# A nanobody against the DNA repair protein RecO

The target was the DNA repair protein RecO from the FCB group.

Target sequence: MLRRVRWSESSLILTLYSLDHGRISVMARGALRPRSPFYGSLELLSMSDITLSRREGREMDTATEASVIRHYESIRTDPLAFAHSCLFVEWLLFSVTGSEPSHPMFHLIGSVLDNFAMGPPFWPVLCSGIEKALRLSGFAMEIDRCVRCGGDPSDSLLWDPAGGGRVCRGCALGSEKEIPAGILVFFRKTRSSPLEEVRKIGLWKGGYRLCFDLLRDFAEIHMDRRMRLRSLSVLEDLEK

Starting nanobody, numbered sequentially along the chain: EVQLVESGGGLVQAGGSLRLSCVASGIDIEDKWMAWYRQPPGNERDWVATIFDSFKFYADSVKGRFTVSRDNAKNTLYLQMNSLEPEDTATYYCWDPENKIWGQGTLVTVSS

The two are predicted to dock like this:
């Protein structure tokens, strides 16, 4: 469950990422009634089995039955785990635009929530989950070659946000950012390892926020849209 | 234009109760992160409670004693404070983290 929005006094519109249908929106009639047919099973950040009904002439399927598979109780009681999960969901709502299903994406989402449910650290899981989700969506930052010439950037820590990757010294124009080597190590690790291994990587204070900002800049440029990440400021407030 | 106006503060004896209100204008609070913070005299602002959708979170120091809630029809955020202790003495603020708007604050004084 990625989002729910009140449609009427008694009904919700749900935004889901489903195994077989990708990102879909469905109507949950009577979900807000005192004796809801869903028995409170339509909570945010839950994994559920949902039965849909499709009628000719309607653009939106209707949920007729739902049962919870994974409730993620430890996420729901930890404000930091919850805020990181909401931030990841906001990212998915921005970046996942097609209805084409992806089994790897569905399993990634489950794995991110499973890792948040294990407790801290949260930032490595979030940044790696986002990087993996971007690659599954066809967007990969270039960390092995120069984005301008395709050559070896190994003597350089230069980064081109617009090109989405590293720049060798020979292609530098003077406007590039310099990034710490530890950020590159993290990005390489997240490509080769599951979340359970990546969560063990420590960075300095603010290191994962830099990873997040690089991923955000990359996504906004290559999708030509700005993200509205309401949970980010909440997360920063809670972490102080 | 977003505005948050707190009320309901005052003087109360230890063990007593107060309910704070925060009336919002310029936004609809139903689908937003909203929070309560407090600033004890001579100290920094501390997080008290946060609400989003149906989910409520509390600082350890207030768990079980304070309850955050909202009335969407009145566009009002509440903080019910029970079993008050002298350590709860502070100016209490309503916070909208998305727009980065603070209310003016309401003073709570808990006497021993």
């Amino acid at each position: 469950m990625l989002r729910r929005v009140r449609w009427s006094e008694s009904s919700l519109i749900l935004t889901l990422y489903s195994l077989d249908h990708g990102r879909i929106s469905v109507m949950a009639r009577g979900a807000l009634r005192p004796r809801s047919p869903f028995y409170g099973s339509l909570e945010l950040l839950s994994m559920s089995d949902i039965t849909l009904s499709r009628r000719e002439g309607r653009e939106m399927d209707t949920a007729t039955e739902a049962s919870v598979i994974r409730h993620y109780e430890s996420i729901r009681t930890d404000p930091l785990a919850f805020a990181h999960s909401c931030l990841f969901v906001e990212w998915l709502l921005f970046s996942v635009t097609g209805s084409e299903p992806s089994h790897p994406m569905f399993h990634l989402i489950g794995s991110v929530l499973d890792n948040f449910a294990m407790g801290p650290p949260f930032w490595p899981v979030l940044c790696s989950g986002i990087e993996k989700a971007l690659r599954l969506s066809g967007f990969a930052m270039e960390i092995d070659r120069c984005v301008r010439c395709g050559g070896d950037p190994s003597d350089s820590l230069l980064w081109d946000p617009a090109g989405g990757g590293r720049v060798c010294r020979g292609c530098a124009l003077g406007s590039e950012k310099e990034i710490p080597a530890g950020i590159l190590v993290f990005f390489r690790k997240t490509r080769s390892s599951p979340l359970e291994e990546v969560r063990k990587i420590g960075l300095w204070k603010g290191g994962y926020r830099l990873c997040f900002d690089l991923l955000r800049d990359f996504a906004e440029i290559h999708m030509d849209r700005r993200m509205r990440l309401r949970s980010l400021s909440v997360l920063e407030d809670l972490e102080k | 234009e977003v505005q948050l106006v707190e009320s309901g503060g005052g003087l109360v004896q230890a063990g007593g109760s107060l309910r704070l209100s925060c009336v919002a204008s310029g936004i609809d609070i139903e689908d937003k992160w909203m929070a309560w913070y407090r600033q004890p005299p001579g100290n920094e602002r501390d997080w008290v409670a946060t609400i989003f959708d149906s989910f409520k979170f509390y600082a350890d120091s207030v768990k079980g004693r304070f309850t955050v809630s909202r009335d969407n029809a009145k566009n009002t955020l509440y903080l019910q404070m029970n079993s008050l202790e002298p350590e709860d003495t502070a100016t209490y603020y309503c916070w909208d983290p998305e727009n980065k708007i603070w209310g003016q604050g309401t003073l709570v004084t808990v006497s021993s």

All structures here were computed, and each reported effect rests on a prediction model's score for the interface, not on a measurement.

## CDR1 and CDR2 near the target's strands

The first mutant changed E to D at position 30, in the binder's CDR1, where E30 formed a salt bridge with R6 on a target strand. It was level with the starting design by the score and was not kept. The shorter D30 only grazed R6, while binder F52 picked up target L44, so the salt bridge may have contributed little.

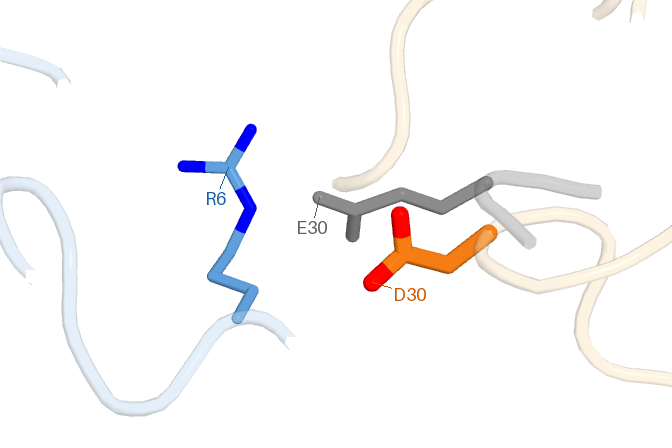
E to D at position 30 beside target R6, with the old side chain in gray, the new one in orange and target residues in blue. Only one of the repeated predictions is pictured each time, with dashes for its possible hydrogen bonds; a bond that most other predictions lack is treated as absent in the text.

Next came F to W at position 55, in CDR2. F55 lay against target L44, R76 and F82. This mutant was predicted to bind more weakly than the running best, still the starting design. W55 kept R76 and F82 but traded L44 for E43, perhaps because the larger ring could not settle into the same space.

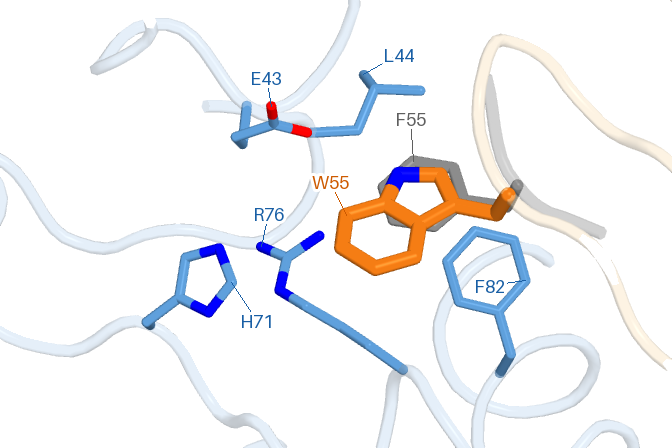
F to W at position 55, with target E43, L44, H71, R76 and F82.

The following mutant combined D to T at position 53 with F to K at position 55. D53 had a salt bridge to target R4 and shared target L44 with F55. The pair was inferior by the score. T53 made no stable contact. K55 still lay against target R76 and F82 and formed a salt bridge with E43, but its positive charge sat close to that of R76. Repulsion or the lost contacts could have been responsible.

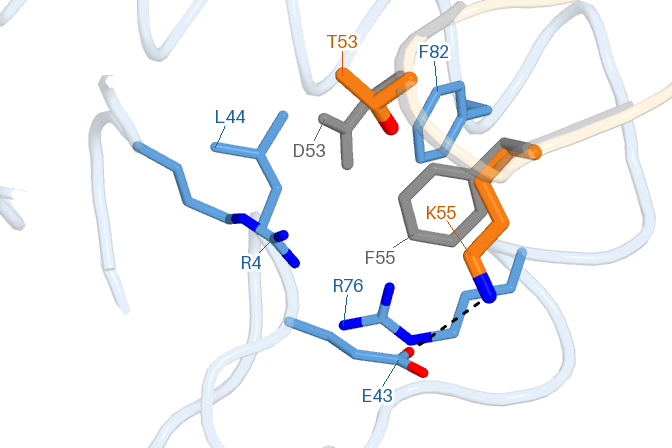
D to T at position 53 and F to K at position 55, with target R4, E43, L44, R76 and F82.

D to G at position 53 then removed the side chain that touched target R4 and L44. Predicted binding was essentially unchanged, and the starting design remained the running best. G53 had no lasting contact, and binder F52 lost target C86. The salt bridge thus seemed dispensable, which made K55 the likelier cause of the previous result.

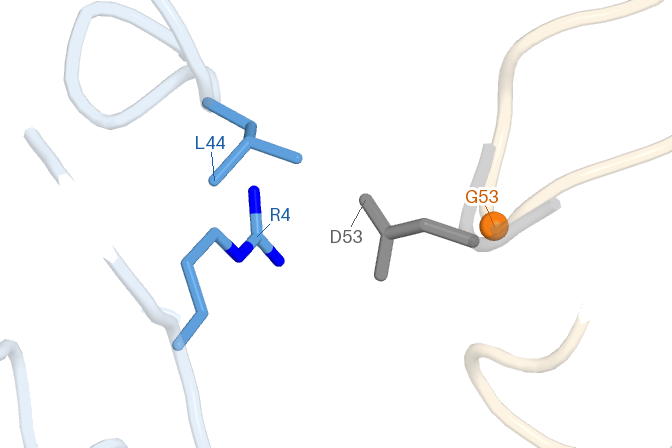
D to G at position 53, with target R4 and L44.

## Around target D237, R230 and F82

One mutant paired S to T at position 54, in CDR2, with W to R at position 95, at the base of CDR3. S54 only brushed target R4, and W95 hydrogen-bonded to D237 on a target helix. It was predicted to bind more tightly and became the running best. T54 also only brushed R4, whereas R95 formed a salt bridge with D237. Giving that carboxylate a charged partner plausibly helped, although neither substitution was tested alone.

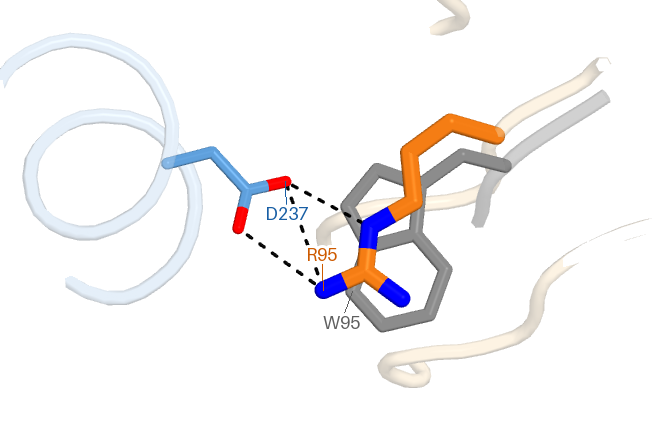
W to R at position 95, with target D237.

To that design were added D to S at position 31, in CDR1, and F to N at position 55. D31 had a backbone hydrogen bond with target R230, and F55 still rested on target L44, R76 and F82. The mutant was superior by the score, so both substitutions were carried forward. Yet S31 hardly reached R230, and N55 retained only F82. The contacts did not explain the gain, and neither substitution could be credited separately.

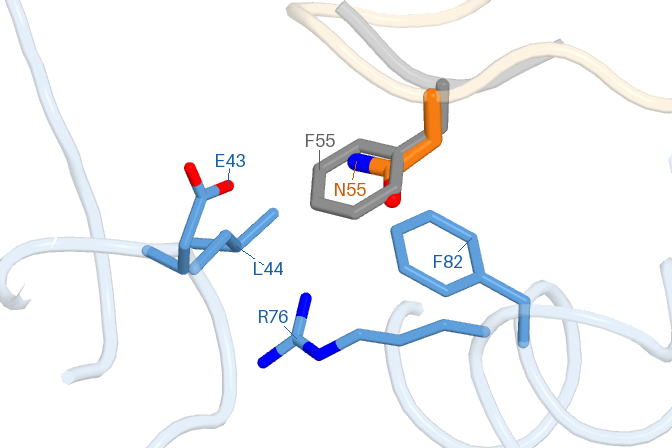
F to N at position 55, with target E43, L44, R76 and F82.

## Binder positions 33 and 97 against the helices

The next substitutions were W to F at position 33, in CDR1, and P to V at position 97, in CDR3. W33 packed against target F82, A83, C86 and V234 and hydrogen-bonded to S231. P97 touched V234 and made a backbone hydrogen bond with target S233. The mutant was predicted to bind far more weakly than the running best. F33 lost A83 and the bond to S231, and V97 kept only V234, though binder Y37 gained a hydrogen bond to target D237. Phenylalanine's smaller ring may have filled the site less well, but V97 could have shared the blame.

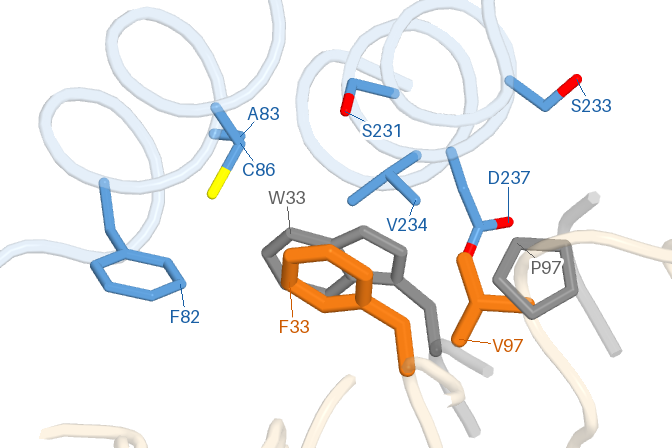
W to F at position 33 and P to V at position 97, with target F82, A83, C86, S231, S233, V234 and D237.

W to P at position 33, made alone, replaced the ring that spanned target F82, A83, C86, S231 and V234. By the score, the result was far inferior. P33 touched only V234. Binder D53 lost its salt bridge to target R4, binder P97 lost its hydrogen bond to target S233, and binder K32 came near the like charge of target R228. New packing by binder F52 and P97 did not compensate. Proline probably left a cavity and may also have strained the backbone.

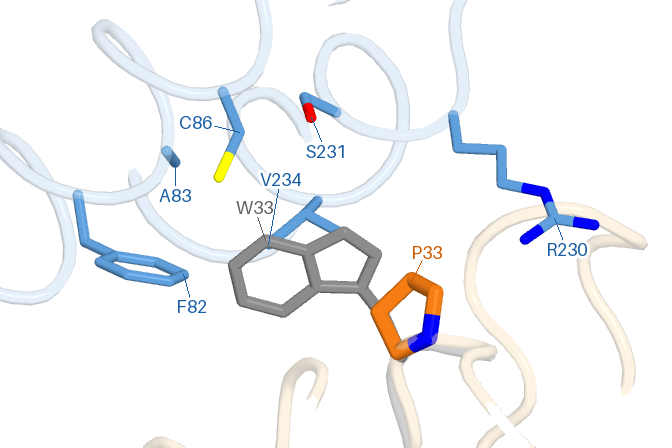
W to P at position 33, with target F82, A83, C86, R230, S231 and V234.

Another mutant changed P to Q at position 97, the residue touching target S233 and V234. It scored about the same as the running best and was set aside. Q97 kept V234, while binder E98 took over the backbone hydrogen bond to S233 and binder K100 packed there too. CDR3 appeared able to rearrange. Binder W33 also lost its bond to target S231, suggesting that its packing mattered more than that bond.

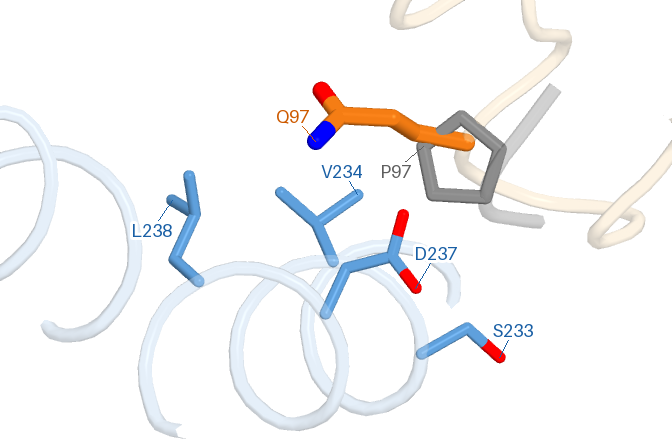
P to Q at position 97, with target S233, V234, D237 and L238.

W to L at position 33 was then combined with P to Y at position 97, altering both binder residues that rested on target V234. Binding was predicted to be much weaker. The model could not place this mutant with confidence, so no new contacts could be read. Losing the tryptophan was a plausible cause, though the bulky Y97 might have contributed.

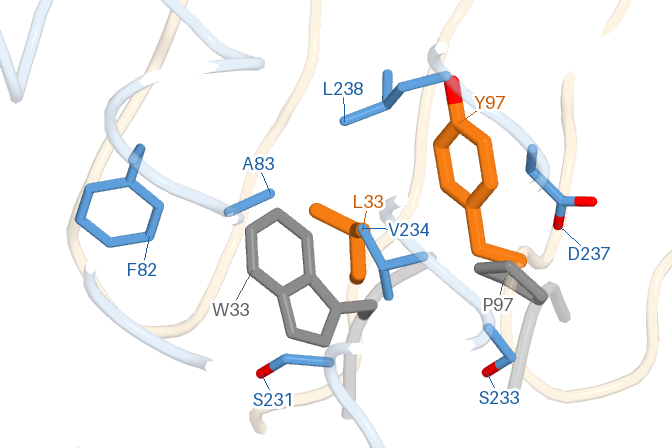
W to L at position 33 and P to Y at position 97, with target F82, A83, S231, S233, V234, D237 and L238.

## CDR2 and CDR1 from target P79 to R6

F to S at position 57 altered a CDR2 residue that lay across target R76, T77, D78, P79 and F82. This mutant fell far below the running best by the score. S57 touched only P79, and binder P97 lost its hydrogen bond to target S233. A small polar side chain presumably could not cover this broad surface, and the distant change hinted that F57 helped position the whole nanobody.

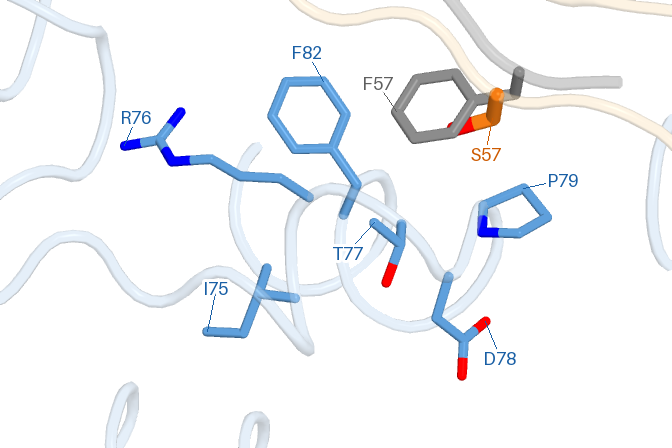
F to S at position 57, with target I75, R76, T77, D78, P79 and F82.

Next was N to Y at position 55, where N55 touched only target F82. The mutant was predicted to bind more tightly and took over as the running best. Y55 packed against target R4, E43, L44, R76 and F82, and hydrogen-bonded to E43 and the backbone of L44. Binder T54 also gained a hydrogen bond to R4. Tyrosine likely suited this partly polar site by combining a ring with an uncharged hydrogen-bonding tip, which F, W, K and N did not offer in the same shape.

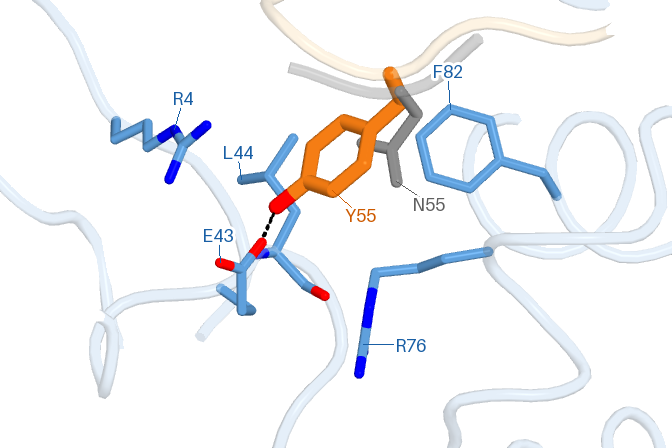
N to Y at position 55, with target R4, E43, L44, R76 and F82.

A double mutant followed, with E to Y at position 30 and Y to H at position 55. E30 had its salt bridge to target R6, and Y55 had the contacts just described. It was inferior to the running best by the score. Y30 merely packed against R6. H55 hydrogen-bonded to target E43 and R76 and touched F82, but no longer reached R4 or L44. Binder D53 lost L44, and binder T54 lost its bond to R4. The smaller ring may have cost the most, although Y30 was never tested alone.

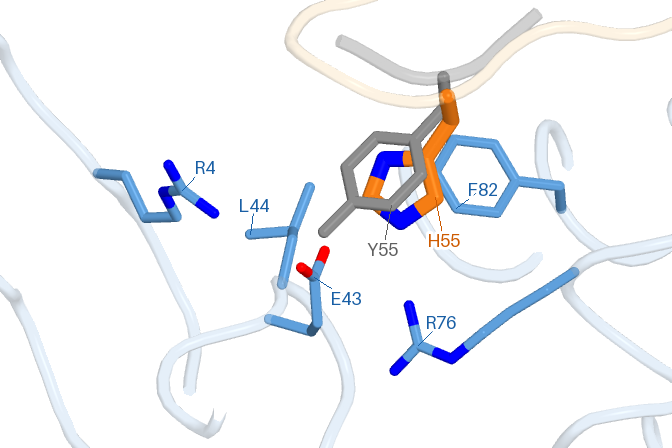
Y to H at position 55, with target R4, E43, L44, R76 and F82.

## CDR1 between target R6 and V234

E to D at position 30 was combined with S to D at position 31. E30 paired with target R6, while S31 only skimmed target R230. The score showed no clear difference, and the running best stood. D30 made no persistent contact, and D31 restored the backbone hydrogen bond with R230. Either both contacts mattered little or the changes offset each other.

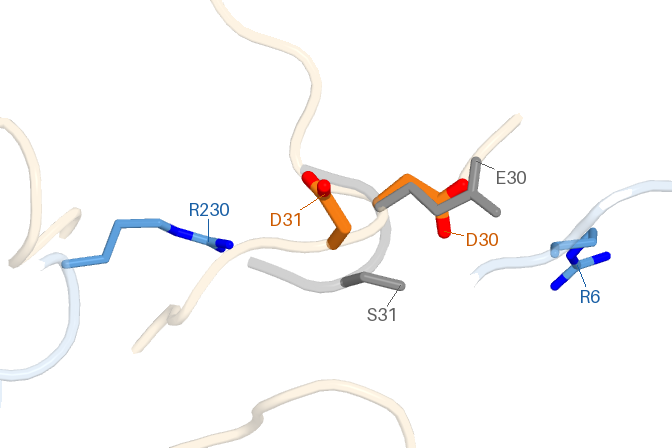
E to D at position 30 and S to D at position 31, with target R6 and R230.

W to V at position 33 put a small branched side chain in place of the ring contacting target F82, A83, C86, S231 and V234. The prediction was for far weaker binding. V33 reached only V234, and binder P97 lost its hydrogen bond to target S233. Valine imposes none of proline's ring constraints, so missing bulk was the simplest explanation common to the variants at position 33.

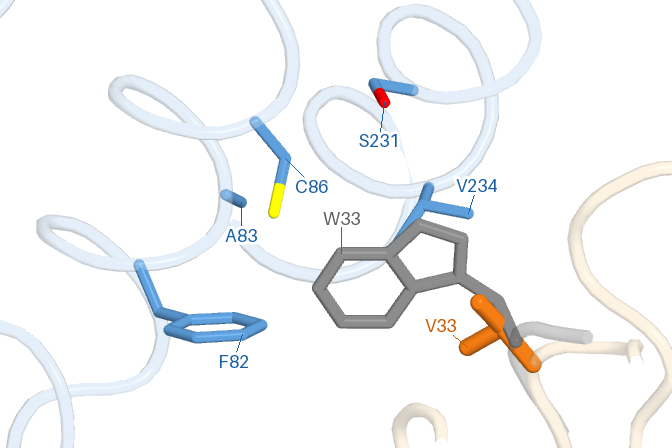
W to V at position 33, with target F82, A83, C86, S231 and V234.

E to D at position 30, the partner of target R6, was also made alone on the running best. The two designs were comparable by the score, and E30 stayed. This time D30 kept the salt bridge. Since D30 had been neutral with or without it, that contact seemed to have little influence.

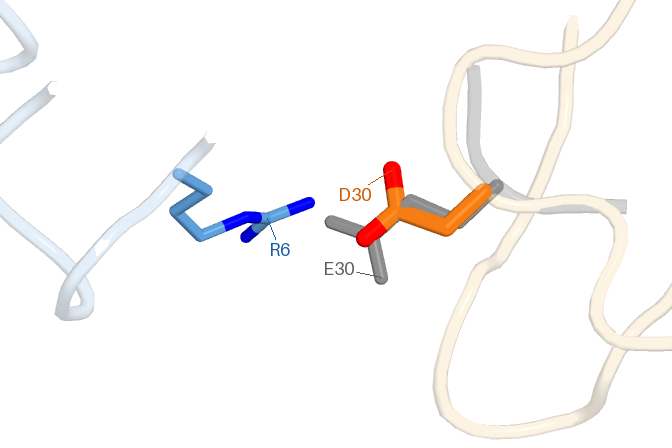
E to D at position 30, with target R6.

## What RecO wants from a binder

The best design overall was predicted to bind far more tightly than the start, with a confidently modelled interface. It carried D to S at position 31, S to T at position 54, F to Y at position 55 and W to R at position 95.

Final sequence: EVQLVESGGGLVQAGGSLRLSCVASGIDIESKWMAWYRQPPGNERDWVATIFDTYKFYADSVKGRFTVSRDNAKNTLYLQMNSLEPEDTATYYCRDPENKIWGQGTLVTVSS

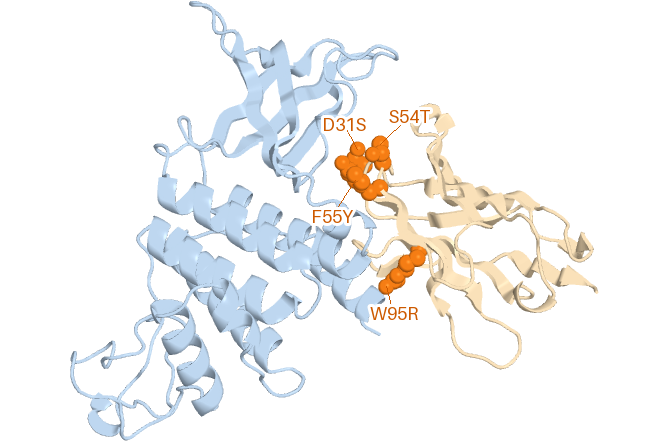
The whole final complex, with the target in pale blue, the binder in pale orange and side chains that differ from the start as orange spheres.

The predictions favored large aromatic side chains against the target's helices: binder W33 on F82, A83, C86 and V234, and binder F57 along R76 to P79 and F82. Binder W47 and F52 added packing but were never varied. At binder position 55, the predictions favored tyrosine, which both packed and hydrogen-bonded at target E43 and L44. They also favored binder R95 opposite target D237, though only as tested together with T54.

Binder positions 30, 31, 53 and 97 tolerated some change, and the salt bridges to target R4 and R6 appeared optional. The predictions argued most strongly against shrinking binder W33 or F57. They also disfavored tryptophan at position 55 and, less certainly, histidine there or a positive charge beside target R76.